# Reading an antibody interface with an Ammoniphilus HTH domain

The target, an HTH domain-containing protein from Ammoniphilus: MNPNERMVTRIKSIYYYLKKKGNDVHSTELAEEFGYTTRTIQRDLKTLEYNNLIKNTGKGKWVVI

The starting binder, an antibody Fv with heavy and light variable domains: VH: QVQLVQSGAEVKKPGASVKVSCKASGYTLADYYLNWVRQAPGQGLEWMGWIRAKYRETDYAQKVQGRVTMTADTSTSTAYMDLRSLRSDDTAVYYCARSNPYKTFRALDVWGQGTTVTVSS VL: DIVMTQTPLSLSVTPGQPASISCKSSQSLLNIVGINWLYWYLQKPGQPPQLLIYEASNRFSGVPDRFSGSGSGTDFTLKISRVEAEDVGIYYCMQAIQSPYTFGQGTKVEIK

Backbone model:
Amino acid sequence: MNPNERMVTRIKSIYYYLKKKGNDVHSTELAEEFGYTTRTIQRDLKTLEYNNLIKNTGKGKWVVI
Amino acid sequence: QVQLVQSGAEVKKPGASVKVSCKASGYTLADYYLNWVRQAPGQGLEWMGWIRAKYRETDYAQKVQGRVTMTADTSTSTAYMDLRSLRSDDTAVYYCARSNPYKTFRALDVWGQGTTVTVSS
Amino acid sequence: DIVMTQTPLSLSVTPGQPASISCKSSQSLLNIVGINWLYWYLQKPGQPPQLLIYEASNRFSGVPDRFSGSGSGTDFTLKISRVEAEDVGIYYCMQAIQSPYTFGQGTKVEIK
């Protein structure tokens, strides 16, 4: 799997994790859950936000839209 | 049983306001989007916006931006759509419709019965 | 705004025969997570719309298996394998990939 395919797979996993939780989730919980750095998770969250899939609810928390 | 029940028909003059209610039962209003969709006589469907009560968030279609306010009262499980500065082309049936961001995504899976709003001079 | 174009706008069908409705979007409805944000509704005479298909191809609960949705990106199709009298009404496609959500013009299906 090339780097782009790994990134897309990771981003999908984060999205479906947020969907499963059913409420807002702090980025630190995501970093812990997926075993990535906070910087990587924040970049993935921004990609999801740009694609109109999630939104920041404040205080580092994110929700499916 | 999941159900949305709307307030009754309204007749208004141009320049007035109308507030349509939508009472939810069989589910927790705060956990879902509540959308408003209207249909002018003999015309198609037009999405007006949604409210997400849990996060006090709204998104309005540009066409009605500035004239609409969508609110929700979670204690009474009732959502409201307030449309101001009414014009004759606001004559339509107004529907509330629920969407579930966690199952059917943004599908409008449960609809209210509709509220007829007539704006005439 | 994403423009949704349905064809045909009207369809007269002999009972028991198939029907097919096309919906085309002005932009792709397929996003990075692999979801087509395309939905089909039926509005029977005198009723509110009801959900038939979500995410292009998934039948909503209680929808008969004679209804099927297909397509991806910009081109989508709703098929009714055997039209019944209860299927009469106006069919709408809707995109929900971005705000504002937009509907096609509707396709009126009648029995002849």

The site on the target included a helical face carrying Lys12, Tyr15, Tyr16 and Lys19, followed by a loop from Gly22 to Asp24. Another helix ended at Asn51 and led into the loop residues Asn52 and Leu53. The strand residues Lys55, Thr57, Val63 and Val64, together with the terminal Ile65, formed a further patch.

Binder residues carry the prefix H: or L: for the heavy or light chain, and target residues have no prefix. Numbering runs sequentially along each chain and follows no antibody scheme. All structures and outcomes here were predicted by computer, and none was measured in an experiment. Each variant was compared with the parent sequence, meaning the best design up to that point.

## CDR-H2 and the loops around Lys19

The first variant carried H:Lys54→Thr, and the modelled interface stayed about the same. In CDR-H2, the lysine had only grazed Gly22 and Asn23, and the shorter threonine made no lasting contact with the target. There was apparently little to lose at this edge, and the parent sequence was kept.

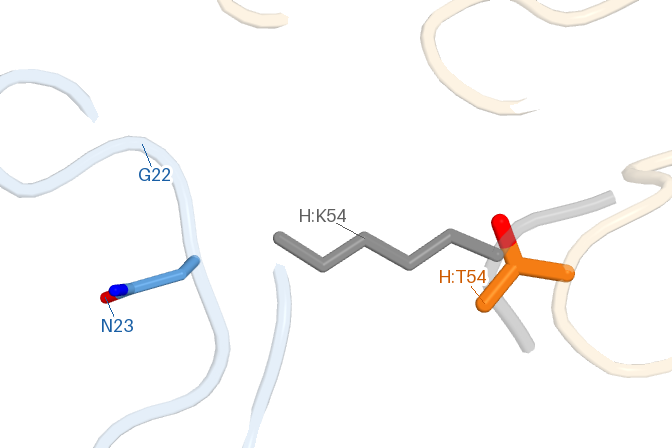
H:Lys54→Thr near Gly22 and Asn23, with the old side chain in gray, the new one in orange and target residues in blue. In every panel, a dashed line is a polar contact in that particular model; the text counts only contacts that most of the models share.

With H:Phe105→Gly/L:Trp37→Glu, the modelled interface improved greatly. The CDR-H3 phenylalanine had rested against Tyr15 and Lys19, and the CDR-L1 tryptophan against Leu53. Their replacements merely brushed Lys19 and Leu53, respectively. Elsewhere, H:Trp50 settled against Lys55 and H:Pro101 against Val64, while H:Tyr33 took over from H:Arg52 in hydrogen bonding to the Val64 backbone.

Removing bulky rings may have let the binder sit better against the strands, though neither change was tested alone. This variant became the parent sequence.

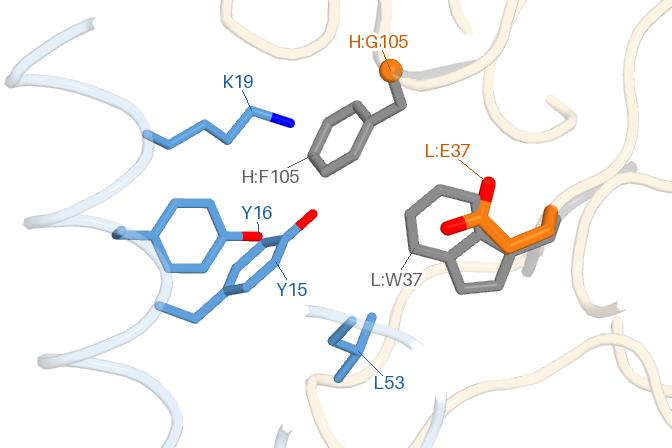
H:Phe105→Gly/L:Trp37→Glu with Tyr15, Tyr16, Lys19 and Leu53.

## Charged side chains facing Asn52, Ile65 and Lys19

H:Arg106→Lys made little difference to the modelled interface. The CDR-H3 arginine had hydrogen bonded to the backbones of Asn52 and Ile65 while lying against Ile65. Lysine kept the Asn52 bond and the packing but gave up the bond to Ile65. Around it, new contacts formed with Gly22, Val64 and Ile65, and a salt bridge between L:Glu55 and Lys19 disappeared. Another long, positive hydrogen bond donor seemed able to do much of the same job, but arginine stayed.

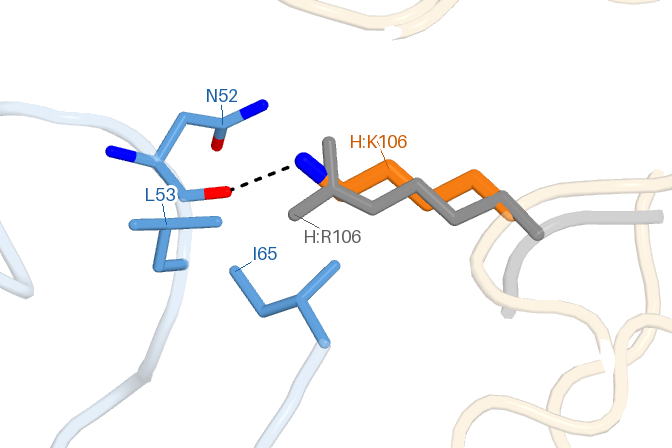
H:Arg106→Lys beside Asn52, Leu53 and Ile65.

After L:Glu55→Asp in CDR-L2, the modelled interface held level. Aspartate has the same charge with a shorter reach, and it lost the salt bridge to Lys19. The Val64 backbone bond passed back from H:Tyr33 to H:Arg52, H:Trp50 and H:Pro101 lost their packing, and H:Tyr102 met Val63. The salt bridge looked dispensable, as solvent-exposed ones often are. The change was not retained.

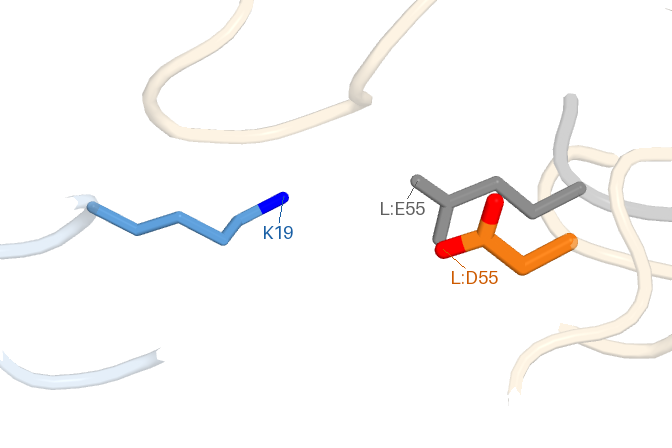
L:Glu55→Asp and the target's Lys19.

The pair H:Tyr55→Lys/H:Arg106→Leu made the modelled interface deteriorate sharply, and the binder could no longer be placed reliably. In the parent sequence, H:Tyr55 of CDR-H2 had lain across Asp24, Thr57 and Val63 and hydrogen bonded to the Asp24 backbone. Lysine lacks that broad ring, and a leucine side chain cannot donate the hydrogen bonds of H:Arg106. Either loss, or both, could have been responsible.

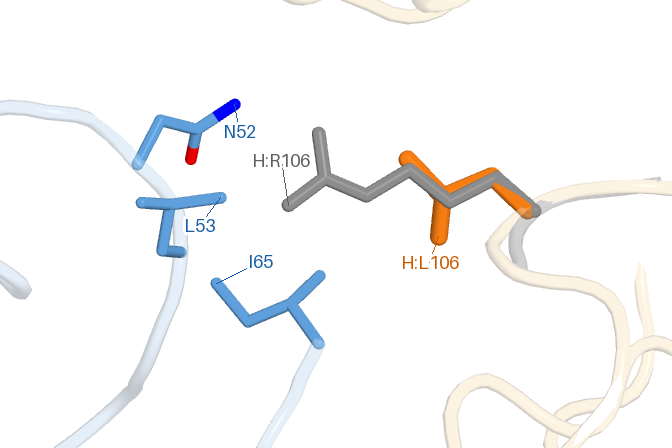
H:Arg106→Leu near Asn52, Leu53 and Ile65, with the variant laid onto the parent sequence's pose.

When H:Pro101→Thr/H:Arg106→Lys was tried, the modelled interface deteriorated. The proline had rested on Val64, whereas threonine leaned on Ile65, and lysine again lost the Ile65 backbone bond. A new bond from H:Tyr102 to the Gly22 backbone and added packing of L:Ile32 against Thr47 and Leu48 did not compensate. Since the lysine alone had been tolerated, the likelier cause was the threonine or the combination. Proline's rigid ring may have helped shape CDR-H3.

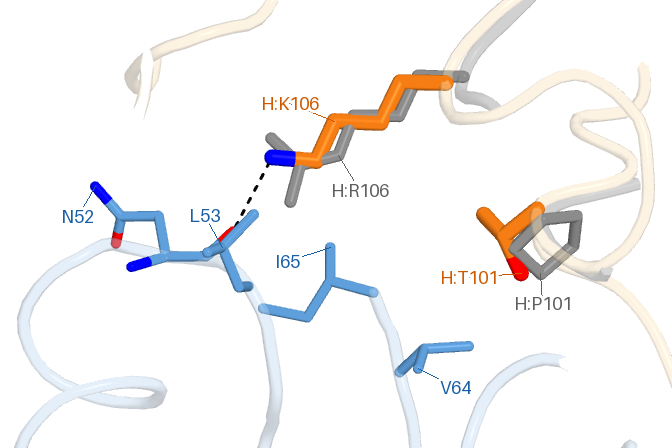
H:Pro101→Thr/H:Arg106→Lys with Asn52, Leu53, Val64 and Ile65.

## CDR-H2 and the light chain around Leu53

The modelled interface for H:Tyr55→Met/L:Ile32→Leu deteriorated relative to the parent sequence. Methionine still reached Thr57, but lost the tyrosine's contacts with Asp24 and Val63, including the backbone hydrogen bond. In CDR-L1, leucine touched Asn51 and Leu53 just as isoleucine had. CDR-H3 gained contacts with Val64 and Ile65, while H:Trp50 left Lys55. The pattern pointed toward the missing tyrosine, although the pair did not isolate it.

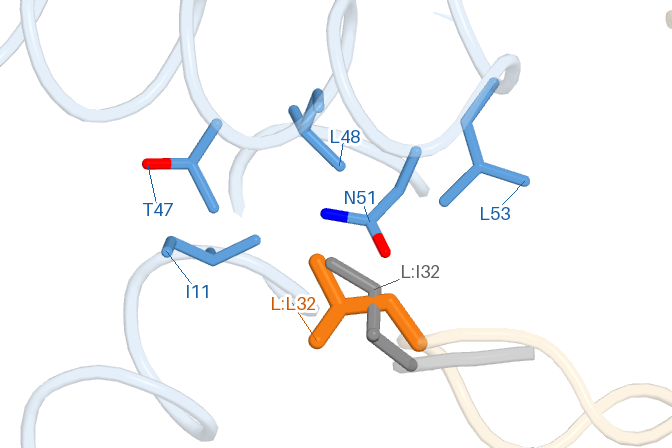
L:Ile32→Leu among Ile11, Thr47, Leu48, Asn51 and Leu53.

Next came H:Lys54→Tyr/L:Gln98→Asn, with which the modelled interface deteriorated. The lysine had only skimmed Asn23, and tyrosine found no stable partner. In CDR-L3, asparagine remained at the fringe of Asn52, like glutamine before it. H:Tyr55 even gained a hydrogen bond to Asp24, so the contacts did not explain the decline.

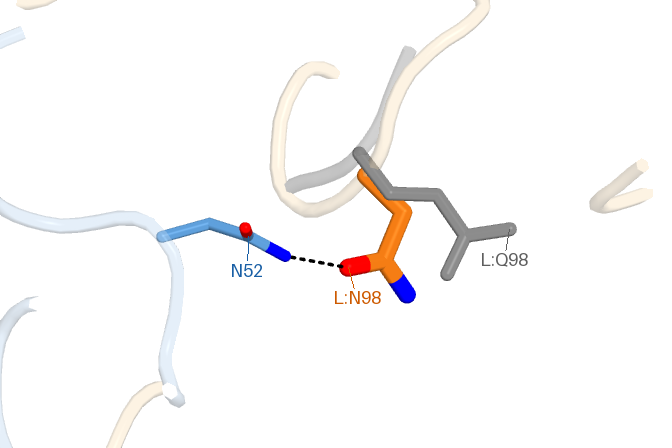
L:Gln98→Asn next to Asn52.

The single change L:Val33→His caused the modelled interface to deteriorate severely, leaving no dependable binding arrangement. This CDR-L1 valine had nestled among Lys12, Tyr15 and Leu53, where a lysine's carbon chain, an aromatic ring and a leucine offered a largely nonpolar surface. Histidine is larger and more polar, and probably fitted that space poorly. Valine remained in the parent sequence.

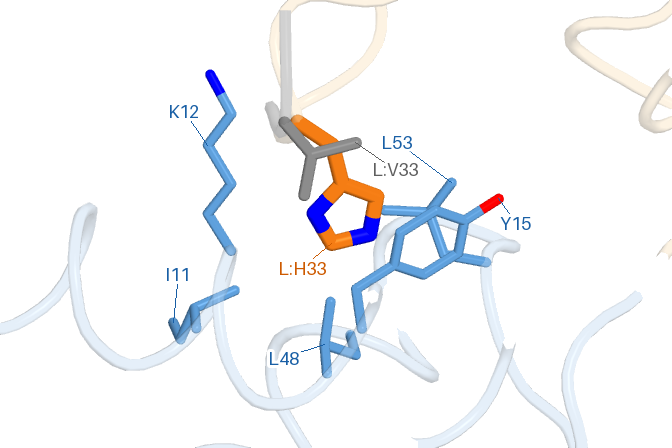
L:Val33→His, overlaid on the parent sequence's pose, with Ile11, Lys12, Tyr15, Leu48 and Leu53.

L:Ile97→Leu left the modelled interface essentially unchanged. This CDR-L3 residue had hydrogen bonded to Asn52 through its own backbone. With leucine, the bond faded to a glancing contact and H:Trp50 came away from Lys55, neither at an evident cost.

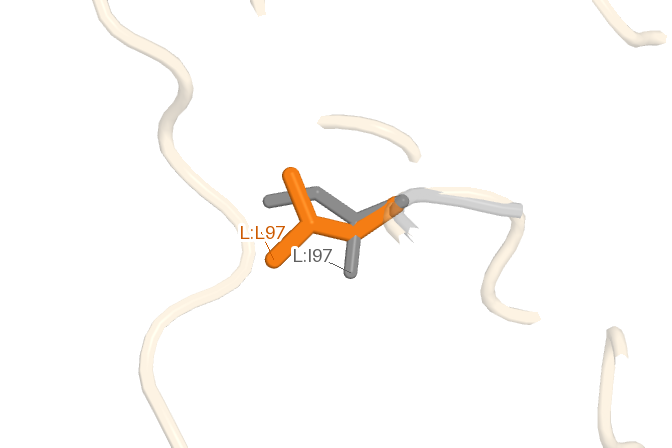
A close view of L:Ile97→Leu.

A polar change at the same position, L:Ile97→Gln, gave a modelled interface on a par with that of the parent sequence. The backbone bond to Asn52 again gave way to a light touch. Similar results for nonpolar and polar replacements suggested that this side chain mattered little, and neither was carried forward.

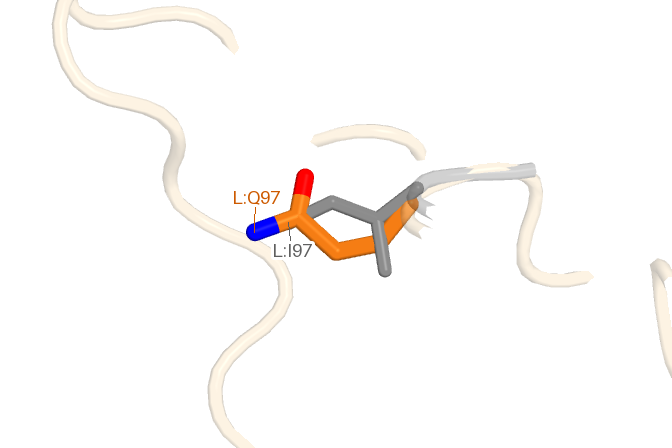
A close view of L:Ile97→Gln.

## The Lys55 strand and the Asn52 edge

With H:Glu57→Leu in CDR-H2, the modelled interface improved. The glutamate had formed a salt bridge with Lys55 in the starting design, but in the parent sequence it only lay against that residue. Leucine kept this contact, while L:Asn31 lost its packing against Leu53.

A lysine offers a long hydrocarbon stem as well as a charged tip. Leucine may have suited that stem while avoiding the cost of partly burying an unpaired carboxylate. The variant became the new parent sequence.

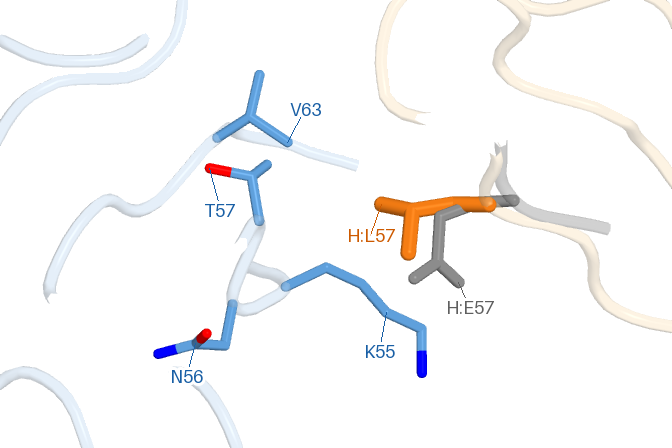
H:Glu57→Leu alongside Lys55, Asn56, Thr57 and Val63.

L:Gln98→Phe brought no clear shift in the modelled interface. Where glutamine had hardly reached Asn52, the ring lay against both Asn51 and Asn52. Covering polar amides with a nonpolar ring perhaps offered little net benefit, and the change was set aside.

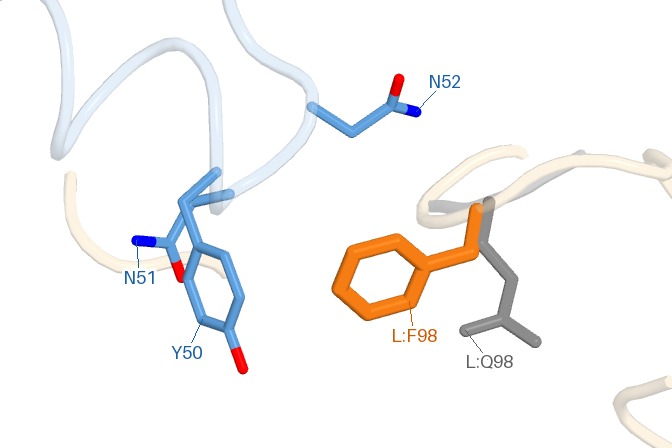
L:Gln98→Phe near Tyr50, Asn51 and Asn52.

Under L:Gln98→Glu, the modelled interface remained comparable to that of the parent sequence. Glutamate made the same faint contact with Asn52, and L:Asn31 returned to Leu53. The added negative charge had no apparent partner, and glutamine was kept.

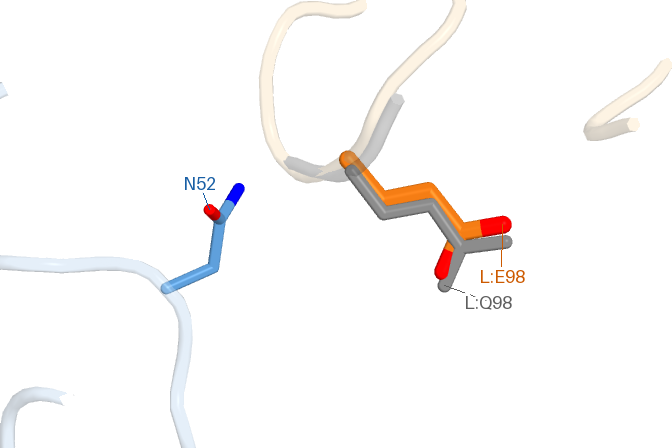
L:Gln98→Glu beside Asn52.

## The loops at Gly22 and Asn52

H:Tyr102→Arg, in CDR-H3, improved the modelled interface. The tyrosine had contacted Lys19, Gly22 and Val64 and hydrogen bonded to the Gly22 backbone, whereas arginine only rested against Gly22. The gains appeared elsewhere: H:Arg52 formed hydrogen bonds to Asn23 and the Gly22 backbone, and L:Ile35 met Tyr15, although H:Trp50 left Lys55.

The benefit may therefore have come from how the surrounding loops settled, more than from arginine's own contact. This change joined the parent sequence.

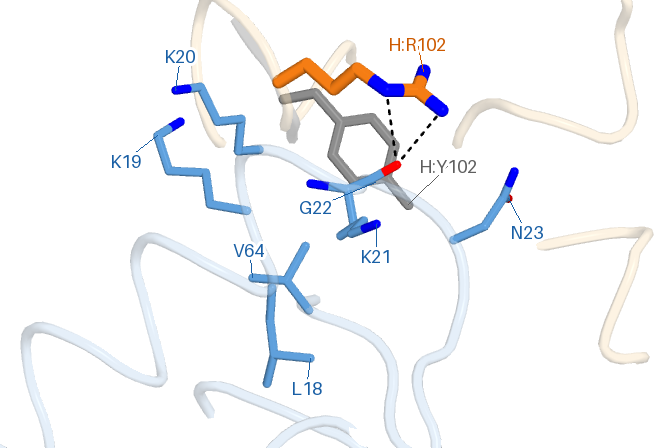
H:Tyr102→Arg with the stretch from Leu18 to Asn23, and Val64.

On introducing H:Asp31→Tyr/H:Arg106→Trp, the modelled interface deteriorated steeply, and no trustworthy placement emerged. The CDR-H1 aspartate had been only marginally in touch with Asn23, while the arginine had bonded to the backbones of Asn52 and Ile65. A rigid tryptophan would probably struggle to reproduce those bonds, but harm from the new tyrosine could not be excluded.

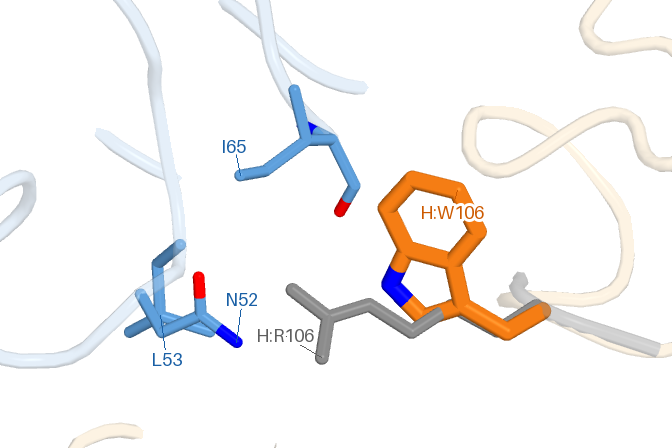
H:Arg106→Trp near Asn52, Leu53 and Ile65, with the variant superimposed on the parent sequence's pose.

L:Gln98→Lys left the modelled interface much as it was. Lysine, like glutamine, just grazed Asn52, and H:Asp31 picked up a hydrogen bond to Asn23. Aromatic, acidic and basic side chains had all been tolerated here, consistent with a peripheral position. The change was not adopted.

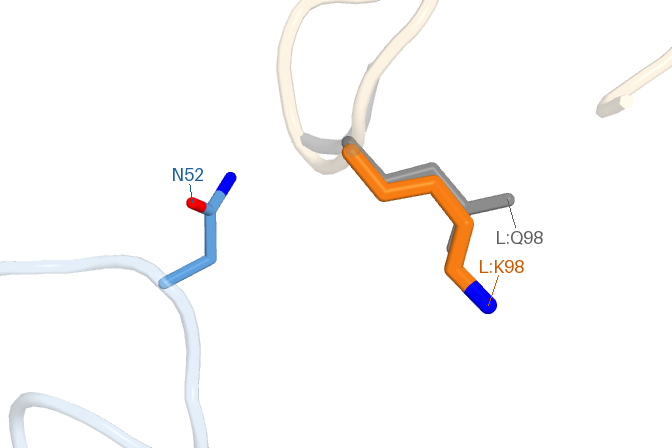
L:Gln98→Lys and the target's Asn52.

## The interface as a whole

The best design overall: VH: QVQLVQSGAEVKKPGASVKVSCKASGYTLADYYLNWVRQAPGQGLEWMGWIRAKYRLTDYAQKVQGRVTMTADTSTSTAYMDLRSLRSDDTAVYYCARSNPRKTGRALDVWGQGTTVTVSS VL: DIVMTQTPLSLSVTPGQPASISCKSSQSLLNIVGINELYWYLQKPGQPPQLLIYEASNRFSGVPDRFSGSGSGTDFTLKISRVEAEDVGIYYCMQAIQSPYTFGQGTKVEIK

It carried H:Glu57→Leu/H:Tyr102→Arg/H:Phe105→Gly/L:Trp37→Glu. Its modelled interface was greatly improved over the start and was predicted with confidence.

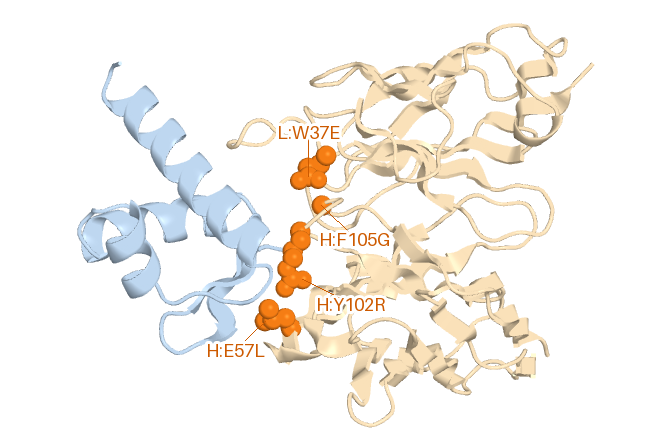
The whole final complex, with the target in pale blue, the binder in pale orange and side chains that differ from the start as orange spheres.

For this target, the predictions favor hydrogen bonds to its exposed backbone, supported by well-fitted packing. In the heavy chain, H:Tyr33 bonded to the backbone of Val64, H:Arg52 to that of Gly22, and H:Arg106 to those of Asn52 and Ile65. H:Tyr55 combined bonds to Asn23 and Asp24 with packing across Thr57 and Val63, while H:Trp50 and H:Pro101 covered Ile65 and Val64. In the light chain, the aliphatic L:Ile32, L:Val33 and L:Ile35 covered Leu53 and the neighboring helices.

The favored side chains are a small nonpolar one at L:33, tyrosine at H:55, proline at H:101 and a long, positive donor at H:106, though the last three rest largely or wholly on paired changes. Single changes support leucine over glutamate at H:57 and arginine over tyrosine at H:102. Positions H:54, L:97 and L:98 tolerated single changes without gaining from them. The predictions argue against histidine at L:33, against keeping bulky aromatics at both H:105 and L:37, and against giving up the backbone hydrogen bonding supplied by H:Tyr55 and H:Arg106.